Engineer: The target is ATP synthase subunit delta from Bacteroidota, possibly just one domain: MDFTIISQRYAKALFELALEMKILDRVNQDMLLVQSVTVENPEFKRLLASPIIPPGKKSQIIKGIFEKHLERLSFRFLQLVVKKEREAYLQNIAESFISMYKKFNNILPVKLTTAQPIDDEIRREMLILLKDATHKKIELEEKVEENLIGGFVLNLDDSQYDASLRKKISRLQKAFESNLYVKGF

The starting design is a 71-residue minibinder: QLDLSDEEMDEAFRRALERLRRASGGLSEEEEDREAARAREEVLRLLSPEEIAAIRREGRRTARRYLGLDD

In silico complex, binder last:
């Protein structure tokens, strides 16, 4: 079984109930916290993935970390995930939920990888071009990879992506590469 | 009603998960549980006794850290 499908199913179940209860924004904040804890604490993520550690202990640790910080629905959801032995996917579940939330709110996450940091003017121009091309609220994440050959890489969430949008984004990527090389002089 | 008990939330999640699983046309819940159990058991077979001991030590440290036992 592909863990992506399972993670999306669990995230969608939480999403639908949070939406029905009219607490979607708060549950998204909760999933951002869950994601943050799993990303920033590799030992916690390893504990969740461990087949040796009893589910009761995993539930206790999740309670100790999260119960006082999460909405009751979100916390109950985490306990269910452990009960169903899906806790190894917890980071992926949180990421799937956050992705669903952004799509629901017309937010397009974009990752820009460049060999050198970009200045504020280039950033503003990129945001304008992306917003005009996609008609969405752009959430830009920047990363520098000095080993990058050929200027930059632009990554988008493609689950709602059609061929026309892909072509527009490809044209923007090529145009930006041209501008970046010129300014690099 | 928007104010659900813990048991009502559990049941709502179970119903949503079952509906979503059936809509996808995939494996039954029991088949998915068996696949997860097989994957877990395969990981266990690959671990040495030294790796098992290390995982248990790390788990104790993590539990101590997050349950407020800092010494």
């Amino acid at each position: 079984m592909d863990f992506t499908i399972i993670s999306q199913r669990y995230a969608k179940a939480l999403f639908e109930l949070a939406l029905e209860m009219k607490i979607l924004d708060r549950v998204n904040q909760d999933m951002l916290l869950v994601q943050s804890v799993t990303v920033e604490n590799p030992e916690f993520k390893r504990l969740l993935a461990s087949p040796i550690i009893p589910p009761g202990k995993k539930s206790q640790i999740i309670k100790g970390i999260f119960e006082k910080h999460l909405e009751r629905l979100s916390f109950r959801f985490l306990q269910l995930v452990v009960k169903k032995e899906r806790e190894a996917y917890l980071q992926n579940i949180a990421e799937s939920f956050i992705s669903m939330y952004k799509k629901f709110n017309n937010i397009l996450p974009v990752k820009l990888t460049t060999a050198q940091p970009i200045d504020d003017e280039i950033r503003r121009e990129m945001l304008i071009l992306l917003k005009d091309a996609t008609h969405k609220k752009i959430e830009l994440e920047e990363k520098v990879e000095e080993n990058l050959i050929g200027g930059f890489v632009l990554n988008l969430d493609d689950s709602q992506y059609d061929a026309s949008l892909r072509k527009k984004i490809s044209r923007l990527q090529k145009a930006f590469e041209s501008n970046l090389y010129v300014k690099g002089f | 009603q928007l104010d659900l008990s813990d048991e009502e939330m559990d049941e709502a999640f179970r119903r949503a998960l079952e509906r979503l699983r059936r809509a996808s046309g995939g494996l039954s819940e029991e088949e998915e549980d068996r696949e997860a159990a097989r994957a877990r058991e395969e990981v266990l077979r690959l671990l040495s006794p030294e790796e098992i001991a290390a995982i248990r030590r790390e788990g104790r440290r993590t539990a101590r850290r997050y349950l407020g036992l800092d010494d």

Where does it sit?

Analyst: Across a mostly helical surface. Binder helix 1 lays F13 against target A13, L14, L17, L73, F77 and L80. Helix 2 brings acidic residues to target R9, K84 and R86, and helix 3 runs from target I52 toward N41, E43 and I65. Every structure and binding outcome here is computed, not measured.

Engineer: The first candidate changes the binder's L to F at position 2, M to I at 9, R to E at 19 and D to E at 33. What happens?

Analyst: The modelled interaction gets much weaker, with no reliable placement. Originally, L2 touches target M21, M9 lies against target R72, L73 and R76, R19 pairs with target E16, and D33 with target K84 and R86. Glutamate at 19 could turn attraction into repulsion, but the effects can't be separated.

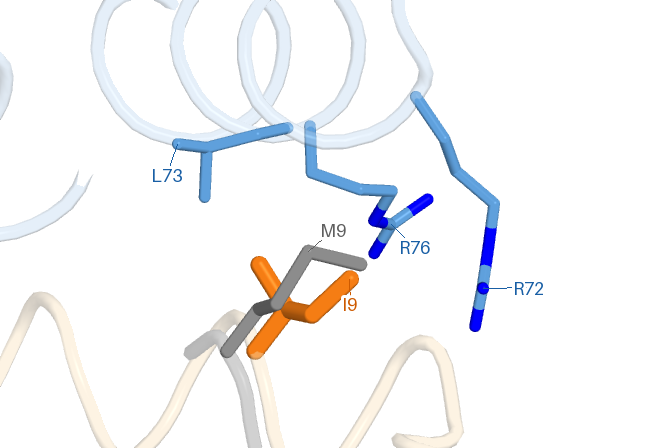
M to I at position 9 beside target R72, L73 and R76, with the old side chain gray, the new one orange and target residues blue. Dashes in these pictures mark polar contacts in a single prediction; only those that persist from model to model count as bonds in the text.

Engineer: What about R to Y at position 21, in helix 1?

Analyst: It comes out ahead in the prediction and becomes the best design so far. Both side chains rest against target R9, but tyrosine does so without a positive charge, which may explain the gain. Binder E32 also picks up target I6, while D33 loses its salt bridge to target K84.

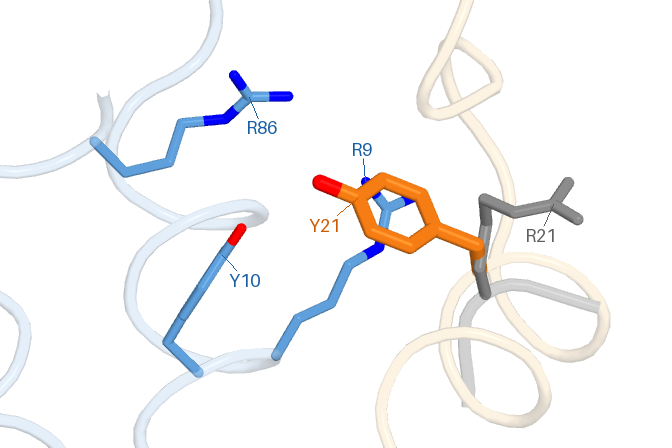
R to Y at position 21, with target R9, Y10 and R86.

Engineer: On that design, R to E at position 56?

Analyst: Predicted to be neutral, so it isn't kept. Either side chain leans on target I52 from helix 3, a nonpolar contact apparently indifferent to charge.

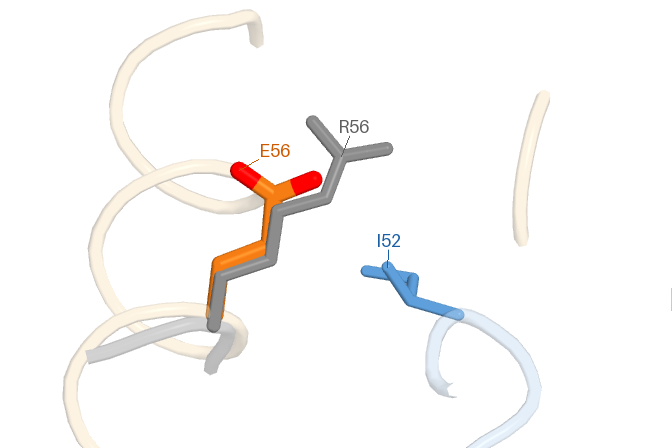
R to E at position 56, with target I52.

Engineer: And S to G at position 5, L to G at 17, R to K at 40 and R to E at 56?

Analyst: That candidate falls far behind in the prediction and has no dependable pose. Binder S5 only grazes the target, but L17 sits against target Y10 and A13, and R40 touches target P51 and pairs with E85. Glycine at 17 removes a hydrophobic side chain and may loosen helix 1, though that isn't isolated.

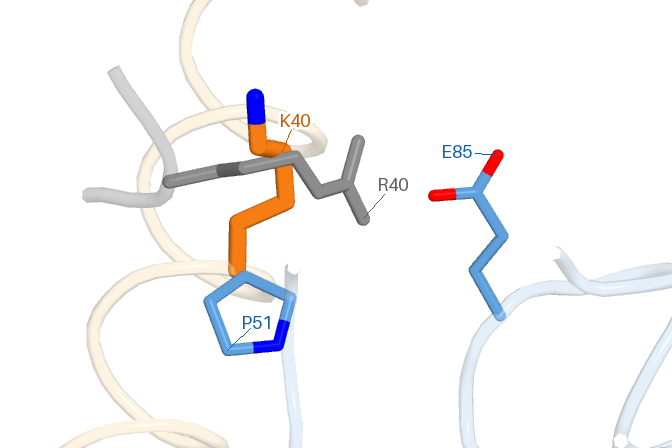
R to K at position 40, laid onto the earlier design's pose, with target P51 and E85.

Engineer: How about L to D at position 4, D to E at 10, L to M at 17 and E to Q at 58?

Analyst: Together they are predicted to be strongly deleterious. Binder E10 retains the salt bridge to target R76, and M17 still covers target Y10 and A13, adding R9. However, position 4 loses its backbone hydrogen bond to target R72, and uncharged Q58 gives up the salt bridge to target R46. Those losses plausibly contribute.

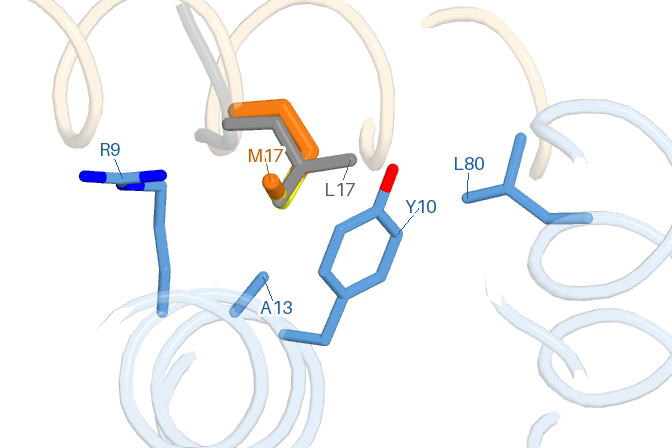
L to M at position 17, with target R9, Y10, A13 and L80.

Engineer: Suppose we take L to F at position 20, Y to K at 21, E to R at 32 and R to N at 65.

Analyst: The modelled interaction weakens sharply, and the binder's placement becomes uncertain. In the best design so far, L20 and Y21 lie against target R9, E32 pairs with target R9 and R86, and R65 with target E43. Adding positive charges near those arginines is a likely problem.

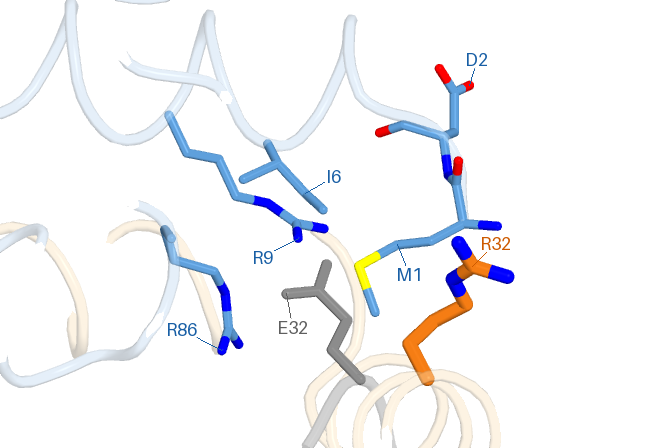
E to R at position 32, laid onto the earlier design's pose, with target M1, D2, I6, R9 and R86.

Engineer: What do Y to W at position 21 and L to T at 67 do?

Analyst: They come out far behind in the prediction, without a trustworthy pose. Tryptophan may be too bulky where tyrosine meets target R9, or small, polar threonine may poorly replace leucine against target I61. Either could be responsible.

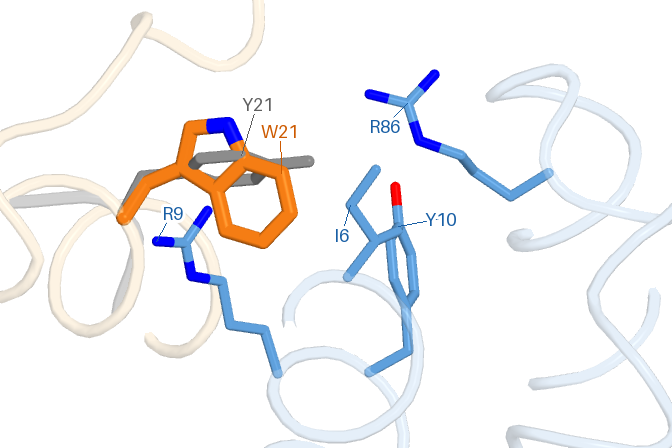
Y to W at position 21, with target I6, R9, Y10 and R86.

Engineer: And A to S at position 16?

Analyst: The modelled interaction is essentially unchanged, and alanine stays. Serine preserves the contact with target A13 and adds a hydrogen bond to target E16. That bond may merely replace one with water.

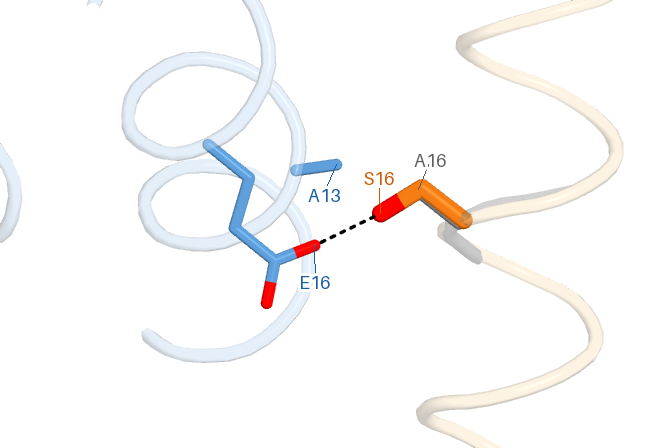
A to S at position 16, with target A13 and E16.

Engineer: What about E to R at position 32 with I to L at 55?

Analyst: The pair is predicted to be highly deleterious. Binder L55 touches target I52 just as isoleucine does. R32, though, loses the salt bridges to target R9 and R86 and puts its own positive charge near R9, making it the likelier cause.

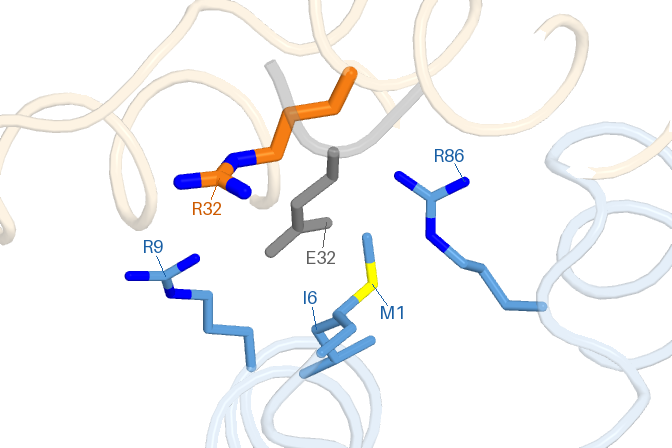
E to R at position 32, with target M1, I6, R9 and R86.

Engineer: Now A to S at position 16, V to G at 43, R to E at 56 and T to S at 62?

Analyst: The modelled interaction gets stronger, and this becomes the best design so far. Helix 3 changes partners: binder S62 hydrogen-bonds to target N41 and E43, whereas threonine lay against target L47. E56 leaves target I52 for I61 and a salt bridge with K57, while E58 loses target R46. S16 again bonds to target E16, and position 43 stays marginal. The substitutions at 16 and 56 are each neutral alone, so the gain may need 43, 62 or the combination.

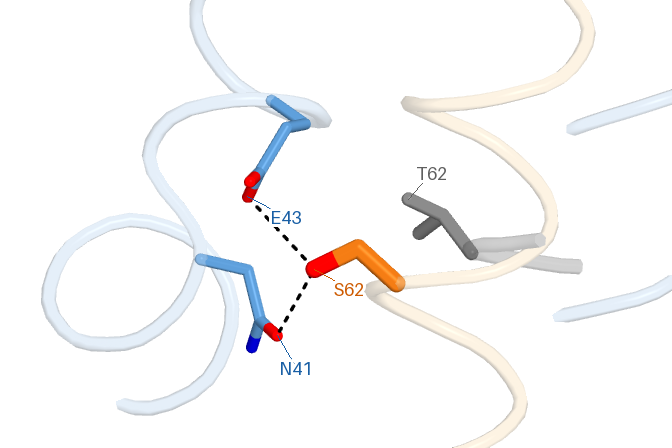
T to S at position 62, with the old binder laid onto the new pose, beside target N41 and E43.

Engineer: From there, S to L at position 16, Y to R at 21, E to R at 58 and S to T at 62?

Analyst: It finishes far behind in the prediction, and the pose shifts. Binder L16 reaches the hydrophobic patch around target L14, F77 and L80, and R58 pairs with target E43. But R21 hardly reaches target R9 and lacks the hydrogen bond tyrosine now makes to R86. T62 loses its bond to target E43, and D6 its salt bridge to target R76. The bulkier leucine may displace helix 1, trading established contacts for new ones.

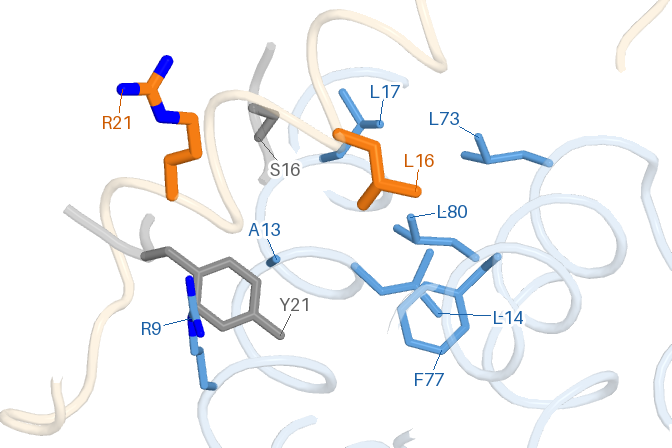
S to L at position 16 and Y to R at 21, with the old binder laid onto the new pose, beside target R9, A13, L14, L17, L73, F77 and L80.

Engineer: What does E to R at position 32 do alone?

Analyst: The modelled interaction gets weaker. Glutamate's salt bridges to target R9 and R86 give way to a like charge beside R86. Binder L27 also loses its backbone hydrogen bond to target R9, and E29 switches from target K84 to R86. This isolated reversal suggests the basic patch prefers an acid here.

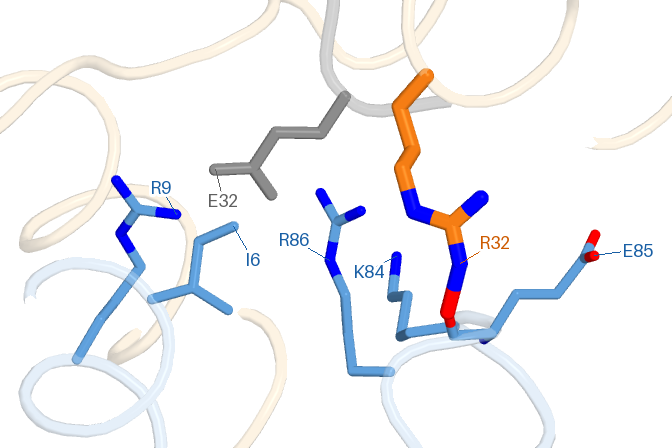
E to R at position 32, with target I6, R9, K84, E85 and R86.

Engineer: And E to P at position 29 with L to R at 69?

Analyst: That is predicted to be deleterious. Proline, lacking both charge and a backbone NH, loses the salt bridge to target K84 and the backbone hydrogen bond to R86. In the binder's tail, arginine trades leucine's contact with target I65 for a position near the positive K68. Both could contribute.

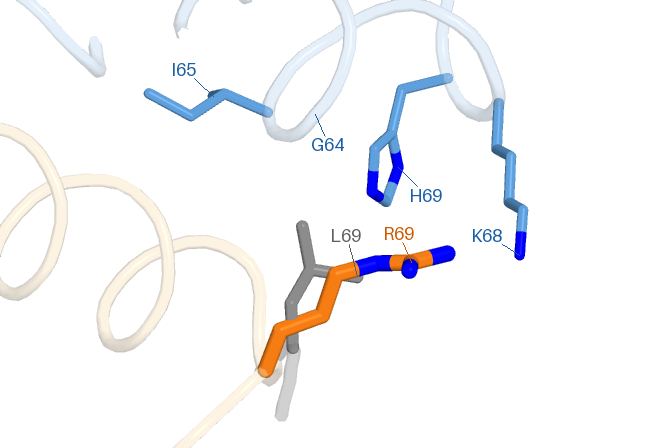
L to R at position 69, with target G64, I65, K68 and H69.

Engineer: How do L to R at position 44 and L to F at 47 fare?

Analyst: They come out ahead in the prediction and carry forward into the best design so far. Binder R44 lies against target I52 as leucine did, position 47 has no stable target contact either way, and A39 loses its packing against target P51. The contacts don't explain the gain.

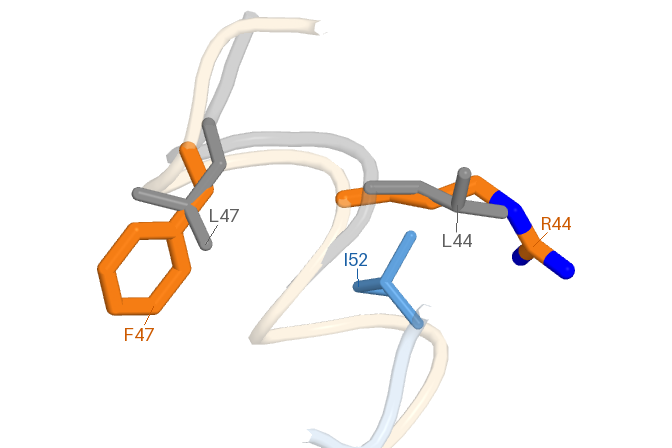
L to R at position 44 and L to F at 47, with target I52.

Engineer: What about A to N at position 39?

Analyst: It draws level in the prediction and isn't adopted. Both residues only brush target P51 from helix 2, so probably little is at stake.

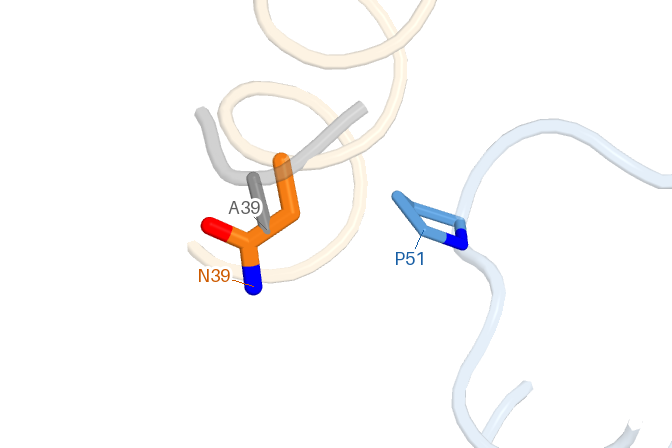
A to N at position 39, with target P51.

Engineer: And Q to M at position 1?

Analyst: Predicted to be neutral, so glutamine remains. It skims target M21, K22 and I23, while methionine makes no lasting contact. This end of the binder seems to contribute little.

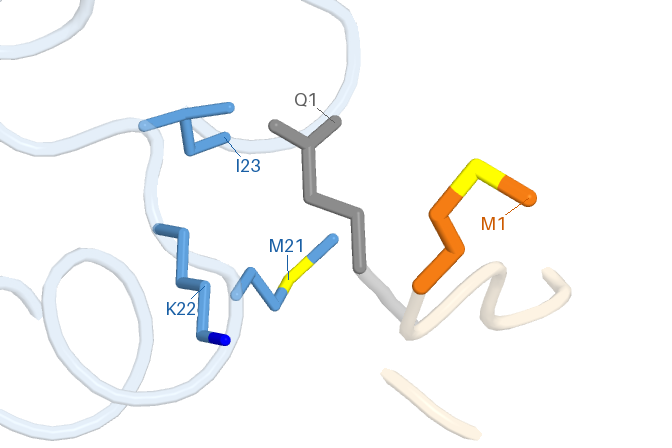
Q to M at position 1, with target M21, K22 and I23.

Engineer: What happens with I to M at position 52, S to Q at 62, Y to I at 66 and L to I at 69?

Analyst: The modelled interaction becomes much weaker. Binder M52 still meets target I52, but Q62 holds target E43 without N41. Tyrosine 66 spans target S36, V37, E40 and N41, whereas isoleucine reaches only N41, and I69 lets go of target I65. The thinner contact along this end probably matters, though no substitution is isolated.

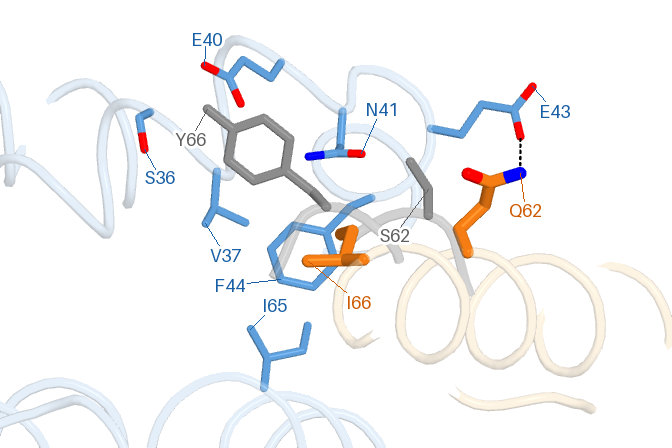
Y to I at position 66 and S to Q at 62, with target S36, V37, E40, N41, E43, F44 and I65.

Engineer: And E to Y at position 29?

Analyst: It comes out behind in the prediction. Tyrosine forfeits the salt bridge to target K84 and only grazes target Y10 and R86. As with proline, losing the negative charge is a plausible cause.

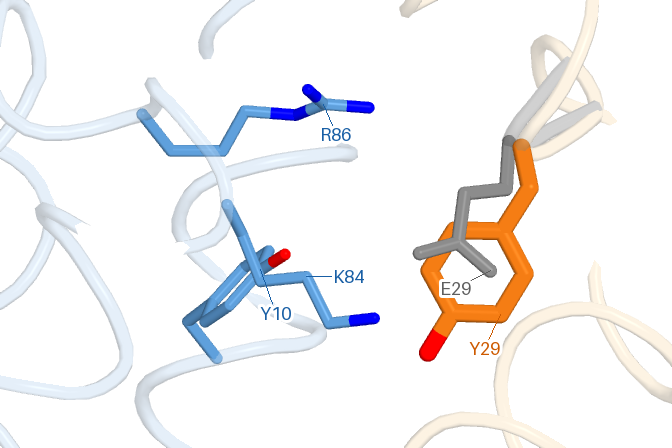
E to Y at position 29, with target Y10, K84 and R86.

Engineer: Which design is best overall?

Analyst: The one carrying S16, Y21, G43, R44, F47, E56 and S62. It comes out far ahead of the start in the prediction, with a confidently modelled interface: QLDLSDEEMDEAFRRSLERLYRASGGLSEEEEDREAARAREEGRRLFSPEEIAAIEREGRRSARRYLGLDD

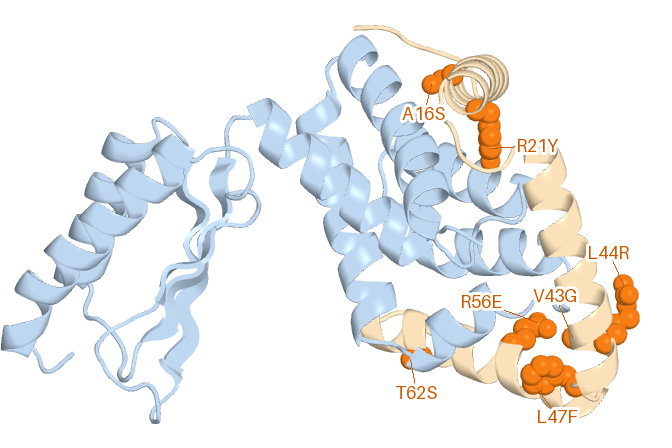
The whole final complex, with the target pale blue, the binder pale orange and side chains that differ from the start as orange spheres.

Engineer: So what does this target want from a binder?

Analyst: The predictions favor a hydrophobic face on helix 1, with binder M9, F13, L17 and L20 covering the surface around target A13, L17 and L73, though none is varied alone. Position 16 accommodates alanine or serine. Charged partners border that face: binder D6 and D10 for target R76, R19 for target E16, and R40 for target E85.

The clearest predicted preferences lie at the basic patch of target R9, K84 and R86: tyrosine over arginine at binder position 21, and glutamate at 29 and 32. Around helix 3, with support only from combined substitutions, the predictions favor a small hydroxyl at 62 for target N41 and E43, an aromatic at 66, an acid at 56 for target K57, and leucines at 67 and 69 against target I65.

They argue against positive charge beside the target's arginines, giving up the acid at 29, and, more tentatively, bulk at 16 or glycine at 17.